The site on twitching motility protein PilT from Eubacteriales poses a mixed chemical problem. A strand offers backbone hydrogen bonds and hydrophobic side chains, while a nearby helix mingles aromatic rings with acidic and polar groups, and a binder must replace the water it displaces from both. Here a 71-residue minibinder is altered in steps, each making one or two swaps in the baseline, the best design so far. All structures and binding outcomes are predictions, with no experimental measurements behind them.

Target sequence: MIKVVHGGKGVGKTRYLVDDAHSFLNDCKGEIVFIDTGNKLITGLKHQIRLVNVRDFPVDNLYSFYGFISGMIAANFDIVAVYVDRLDAVLEKDPDYKTFFDKVKLLSEQFNIRFMFSVSGNIKDIPDYVTSIKISPAVNL

Starting binder: MKGKKYQIQDTVYEFDNIEDFIYVVSVYNNVKDGKLTSEEAEAIAKKDVEEFVKNKPKKVTIDGVSVTRLN

A model of the two together, with the target as the first chain:
């Protein structure tokens, strides 16, 4: 299963990912990994969820990020879900979301891993197998 | 579902299909309580969301979660 939530800055995408991860934590039999791409610490994430910040690693394109995720899975077969906040930050230089999702689909199917991503702004060329949810704030000031 | 907007608590959503709507409501419900599997939470939310979409009320509360139809 691959899902993406997208919307403008400050519309609660990170909060949605955290809430989804917490909701899943109660029924999963494995490890949940939350990948943060930003400079600020995520607050409110339960300690059972492994927080990974990719800022300190050479992860700045489709290939390097796919390899990073693959390496995490190879080192820990207990991973059942991977959440990625701000996928757009990793793919900024070459935003080929379709190719990235196609590669992640192979990992998801082979290892039975749930993937959920956030993207700032609109996202184009989303494959049909990816669930896409658009959000905005209740008061659009 | 295309072009329809739903406010769930303080966030506005646009869904491609009703299954995504059900899923999102189930997340809100399960975050609050944490007693249910994802499957159980979706099954409960499915009934209320389907009724909401069919009967088209302006606003409903689904297990403590506010859901409003905006258009």
């Amino acid at each position: 299963m691959i899902k993406v939530v997208h919307g403008g800055k400050g519309v609660g995408k990170t909060r949605y990912l955290v809430d989804d991860a917490h909701s899943f934590l109660n029924d999963c039999k494995g490890e949940i990994v939350f990948i943060d791409t930003g400079n600020k610490l995520i607050t409110g994430l339960k300690h059972q969820i492994r927080l990974v910040n990719v800022r300190d690693f050479p992860v700045d394109n489709l290939y390097s990020f796919y390899g990073f995720i693959s390496g995490m899975i190879a080192a820990n077969f207990d991973i059942v879900a991977v959440y990625v906040d701000r996928l757009d930050a990793v793919l900024e230089k070459d935003p080929d979301y379709k190719t990235f999702f196609d590669k992640v689909k192979l990992l998801s199917e082979q290892f039975n891993i749930r993937f959920m991503f956030s993207v700032s702004g609109n996202i184009k060329d989303i494959p049909d197998y990816v669930t896409s949810i658009k959000i905005s704030p209740a008061v659009n000031l | 579902m295309k072009g329809k907007k739903y406010q769930i608590q303080d966030t506005v959503y646009e869904f491609d299909n009703i299954e995504d709507f059900i899923y999102v409501v189930s997340v809100y419900n399960n975050v609050k309580d944490g007693k249910l599997t994802s499957e159980e939470a979706e099954a409960i939310a499915k009934k209320d969301v389907e009724e909401f979409v069919k009967n088209k009320p302006k606003k409903v509360t689904i297990d403590g979660v506010s859901v409003t139809r905006l258009n």

## Step 1: Q7I

Q: Good or bad for binding: Q7I?

A: Good, by prediction. On the binder's first strand, Q7 rests against target A138, whereas isoleucine meets target L141, plausibly a better hydrophobic match. Binder V24 also gains contact with target I133. Q7I joins the baseline.

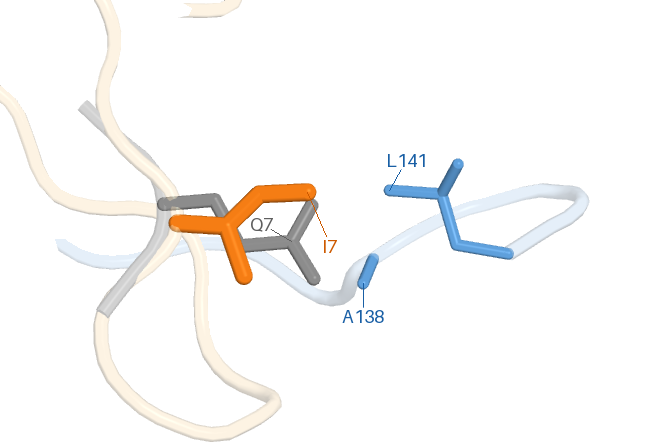
Q7I beside target A138 and L141, with the old side chain gray, the new one orange and target residues blue. Here and below, any dashes link polar atoms that lie close in one sampled model; the text goes by what most predictions agree on, which may be fewer bonds.

## Step 2: V31F

Q: Judge the V31F variant: does binding to the target drop?

A: Yes, predicted binding drops sharply. V31, in the binder's first helix, sits against target D19 and S23. With phenylalanine, no reliable bound arrangement emerges, perhaps because the ring is too large for that space. Valine stays.

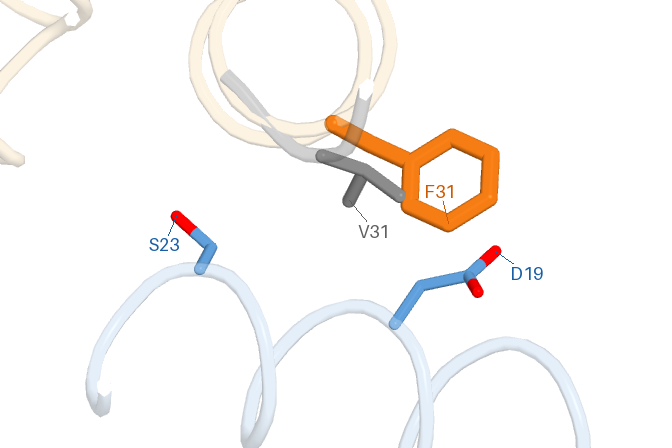
V31F with target D19 and S23.

## Step 3: S38E

Q: What does S38E do to binding?

A: It severely impairs predicted binding. S38, in the binder's second helix, hydrogen-bonds to target D27 through both backbone and side chain. The variant cannot be placed with confidence, and repulsion between glutamate and the acidic D27 is a likely reason. The swap is dropped.

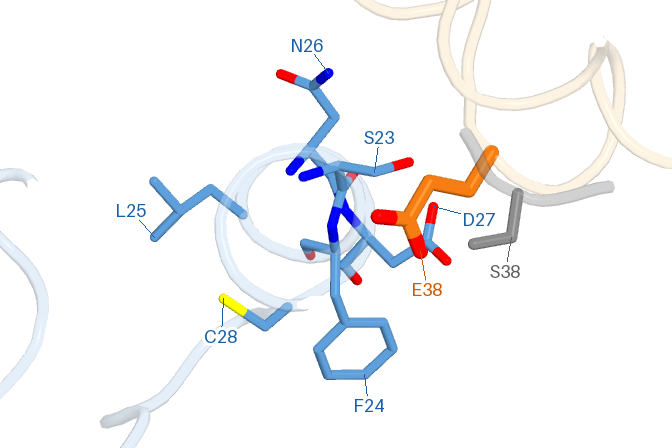
S38E laid onto the earlier design's pose, near target S23, F24, N26 and D27.

## Step 4: L36H

Q: Is the L36H variant a stronger or weaker binder than the baseline?

A: Much weaker, as modelled. The binder's loop residue L36 makes a backbone hydrogen bond to target N26, and the variant has no dependable docked position. Histidine has the same backbone groups, so this contact does not explain the loss. Leucine remains.

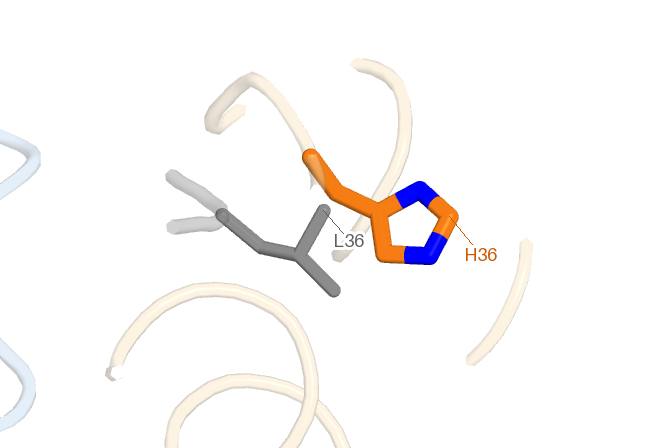
L36H laid onto the earlier design's pose, with no target residue close enough to draw.

## Step 5: T11K and G34P

Q: Good or bad for binding: T11K with G34P?

A: Good, the prediction says. On the binder's second strand, T11 touches target I135; the longer lysine keeps that contact and also reaches target G12 and R15. In the binder's loop, proline gives up glycine's backbone hydrogen bond to target N26 and only grazes it.

Elsewhere, binder E14 gains a hydrogen bond to target S136, and binder V27 and Y28 settle against target S23 and Y16, respectively. The added contacts may outweigh the lost bond, but neither swap can be credited alone. Both are carried forward.

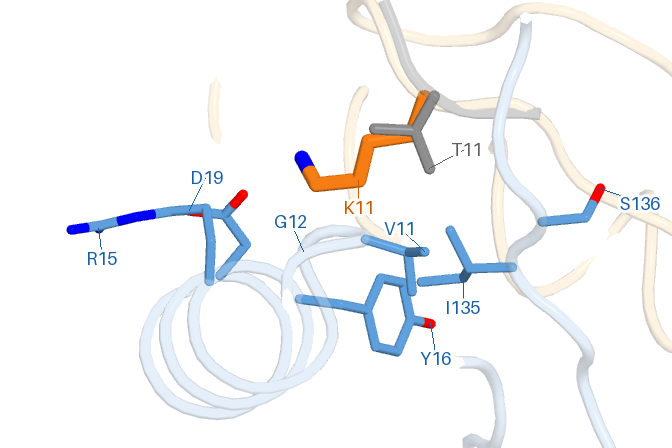
T11K with target residues including G12, R15 and I135.

## Step 6: E14K

Q: Judge the E14K variant: does binding drop?

A: Yes, computed binding falls steeply. E14, on the binder's second strand, pairs its backbone with target K134, lies against that residue and hydrogen-bonds to target S136. Lysine retains only the backbone pairing. A positive charge probably suits the neighbourhood of K134 much less than a negative one. E14 stays.

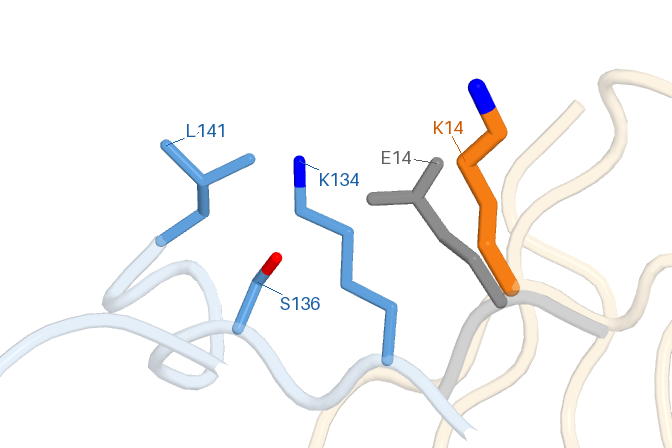
E14K with target K134, S136 and L141.

## Step 7: K5I

Q: How does K5I affect binding?

A: It greatly weakens modelled binding. K5, in a binder loop, only brushes target S136, and isoleucine makes no lasting contact. The contacts that binder E14, V27 and Y28 gain in step 5 disappear. This suggests an indirect effect on how the binder sits, since the local change hardly explains so large a loss. K5 is retained.

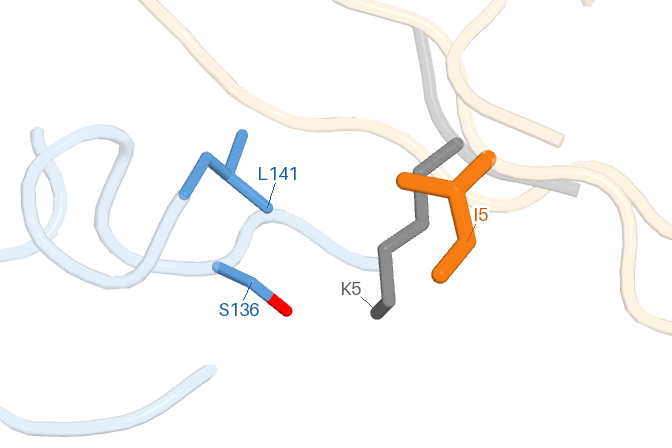
K5I with target S136 and L141.

## Step 8: Y23P and V24F

Q: Is the variant with Y23P and V24F stronger or weaker than the baseline?

A: Far weaker, by prediction. In the binder's first helix, Y23 lies against target K3, D20 and M116 and hydrogen-bonds to target D20 and R114, while binder V24 meets target Y16 and I133. The variant yields no trustworthy complex. Proline removes the ring and hydroxyl and may distort the helix, and phenylalanine may crowd its neighbours, but their effects cannot be separated. Neither is kept.

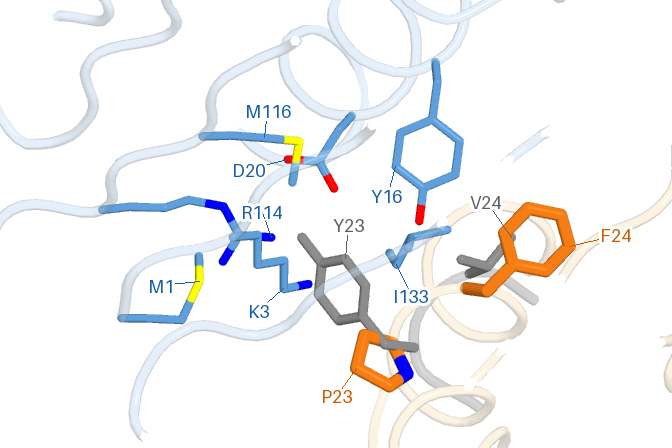
Y23P and V24F with target K3, Y16, D20, R114, M116 and I133.

## Step 9: S38N

Q: Good or bad for binding: S38N?

A: Good, as computed. The binder keeps its backbone hydrogen bond to target D27. In place of serine's side-chain bond to D27, asparagine leans on that residue and hydrogen-bonds to the backbone of target S23. Its longer, neutral side chain may help bridge the two in this baseline. S38N is adopted.

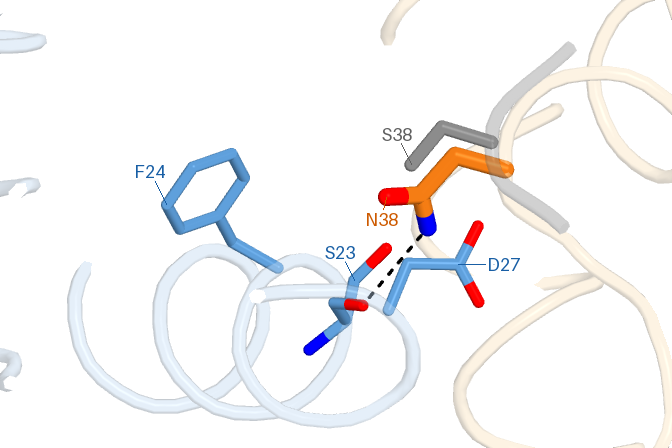
S38N with target S23, F24 and D27.

## Step 10: N30G

Q: Judge the N30G variant: does binding drop?

A: No, predicted binding climbs. N30, in the binder's first helix, touches and hydrogen-bonds to target S23; glycine keeps only the existing backbone bond to target N26.

Binder V27 trades its packing against target S23 for a backbone hydrogen bond to it, and binder T37 and N38 gain contacts with target D27 and F24, respectively, though binder Y28 leaves target Y16. Removing the side chain may let this region settle more snugly. N30G enters the baseline.

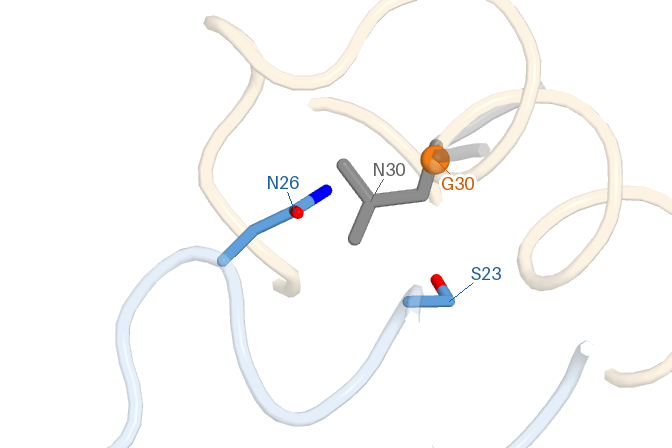
N30G with target S23 and N26.

## Step 11: E39N

Q: What does E39N do to binding?

A: It leaves expected binding essentially unchanged. Neither residue at this position in the binder's second helix has a steady contact with the target, which may be why removing the charge matters little. The baseline keeps E39.

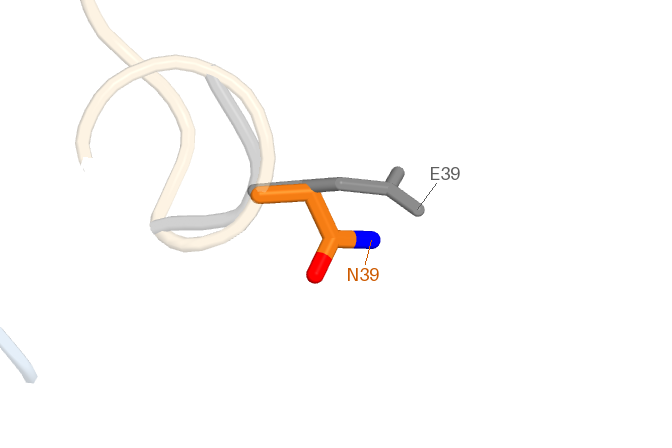
E39N, with no target residue near enough to show.

## Step 12: N38S

Q: Is the N38S variant stronger or weaker than the baseline?

A: Neither; it is predicted to be about on par. Serine loses asparagine's contact with target F24 and its bond to the backbone of target S23, but still holds target D27 through backbone and side-chain hydrogen bonds. The contacts do not explain why reversing step 9 costs so little, though the binder now carries G30, and a swap's value can depend on its surroundings. N38 stays.

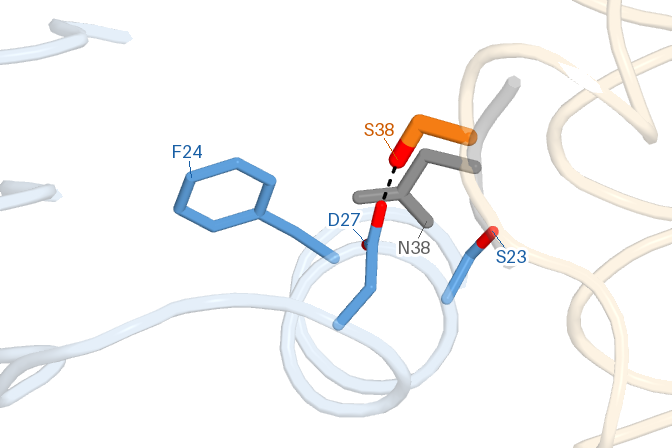
N38S with target S23, F24 and D27.

## Step 13: P34L and E39M

Q: Good or bad for binding: P34L with E39M?

A: Bad, in the prediction. Leucine in the binder's loop skims target N26, as proline does, and also target K46, while binder position 39 still has no stable contact. Binder L36 gains a backbone bond to target N26, but binder V12 loses target A138 and binder N38 loses its bond to the backbone of target S23. Both swaps seem to add hydrophobic surface with little to bury it against. Neither can be blamed alone, and both are discarded.

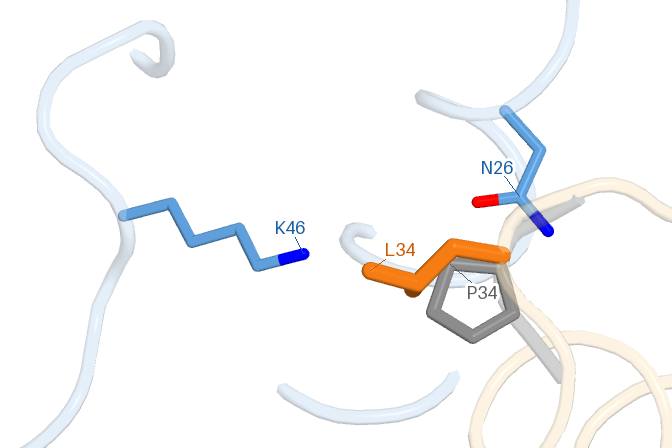
P34L with target N26 and K46.

## Step 14: D16S

Q: Judge the D16S variant: does binding drop?

A: No, modelled binding holds about steady. D16, in a binder loop, scarcely reaches target S132, and serine has no persistent contact, so that glancing touch appears dispensable. The baseline is unchanged.

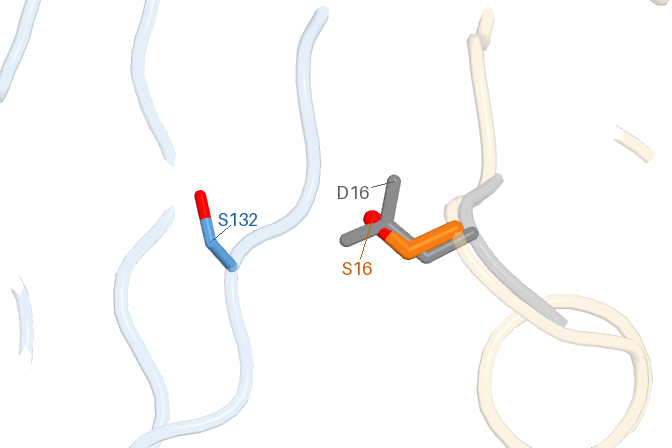
D16S with target S132.

## Step 15: Y23L

Q: What effect does Y23L have on binding?

A: It strongly impairs predicted binding. Leucine only brushes target Y16 and D20, giving up tyrosine's packing against target K3, D20 and M116 and its hydrogen bonds to target D20 and R114. Binder K11 also loses target G12 and R15, and binder Y13 loses target Y16.

New bonds from binder K11 and D16 to the backbones of target V11 and S132, respectively, do not compensate. Leucine suits helices well, so the missing ring and hydroxyl are the likely cause. Y23 stays.

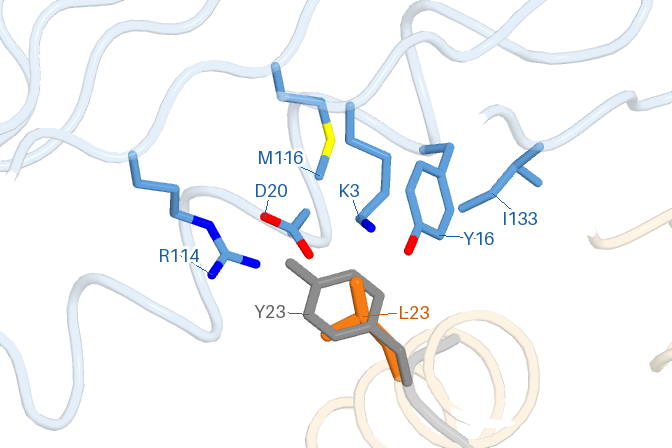
Y23L with target K3, Y16, D20, R114 and M116.

## Step 16: T37S and N38Y

Q: Is the variant with T37S and N38Y stronger or weaker than the baseline?

A: Weaker, as computed. In the binder's loop, T37 rests on target D27, which the smaller serine hardly reaches. Binder Y38 keeps the contact with target F24 and the backbone bond to D27, but lacks asparagine's side-chain bonds to target S23 and D27. Binder Y28 regains target Y16. A looser hold on D27 may explain the decline, and either swap could contribute. Both are dropped.

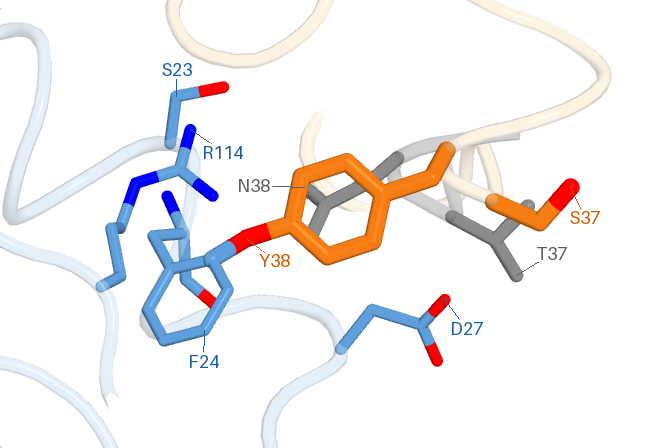
T37S and N38Y with target S23, F24, D27 and R114.

## Step 17: K11Q

Q: Good or bad for binding: K11Q?

A: Bad, by prediction. Glutamine keeps lysine's contacts with target G12 and I135 but loses target R15, and binder N38 loses its bond to the backbone of target S23. The binder's own D20 gains a salt bridge to target K3 and contact with target I133, and binder Y23 meets target M1, yet these fall short. The original threonine also misses R15, so lysine's reach may be what helps. K11 stays.

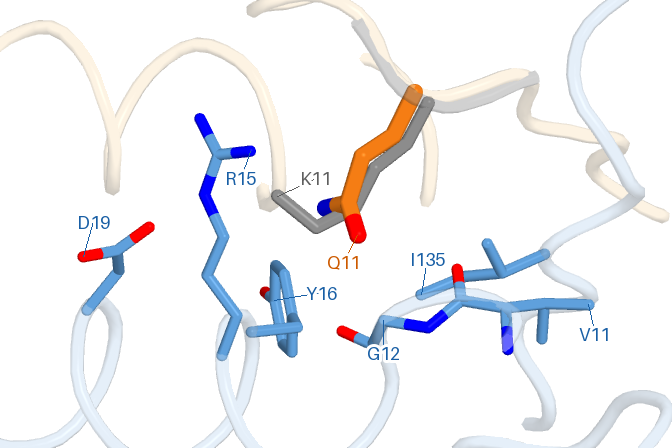
K11Q with target residues including G12, R15 and I135.

## The resulting design

The best design carries Q7I, T11K, N30G, G34P and S38N. It is predicted to bind far better than the starting binder, and its interface is modelled with confidence.

Final binder: MKGKKYIIQDKVYEFDNIEDFIYVVSVYNGVKDPKLTNEEAEAIAKKDVEEFVKNKPKKVTIDGVSVTRLN

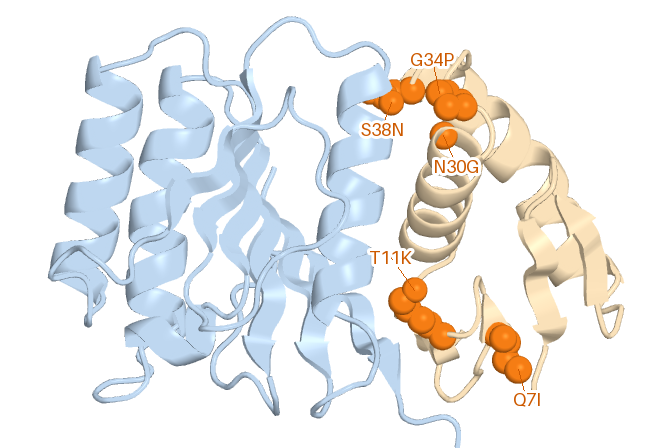
The whole final complex, with the target pale blue, the binder pale orange and side chains that differ from the start as orange spheres.

## What this target wants

Along the target's strand, the predictions favor backbone pairing of binder V12 and E14 with target S136 and K134, with the acidic E14 also forming a salt bridge to K134. Nearby, they favor a long lysine at binder position 11 and a hydrophobic isoleucine at 7, while binder Y13 and V24 cover target Y16 and I133.

Along the target's helix, they favor tyrosine at binder position 23, bonding to target D20 and R114, with glycine at binder position 30 and a compact valine at 31. Binder position 38 does best with a small, neutral hydrogen-bonding side chain, asparagine or serine, facing target D27 alongside binder T37.

On the binder, the predictions argue against a positive charge at 14, a negative charge at 38, a bulky ring at 31 and the loss of Y23. They also favor keeping K5 and L36, whose modest target contacts understate the computed cost of the swaps tried there.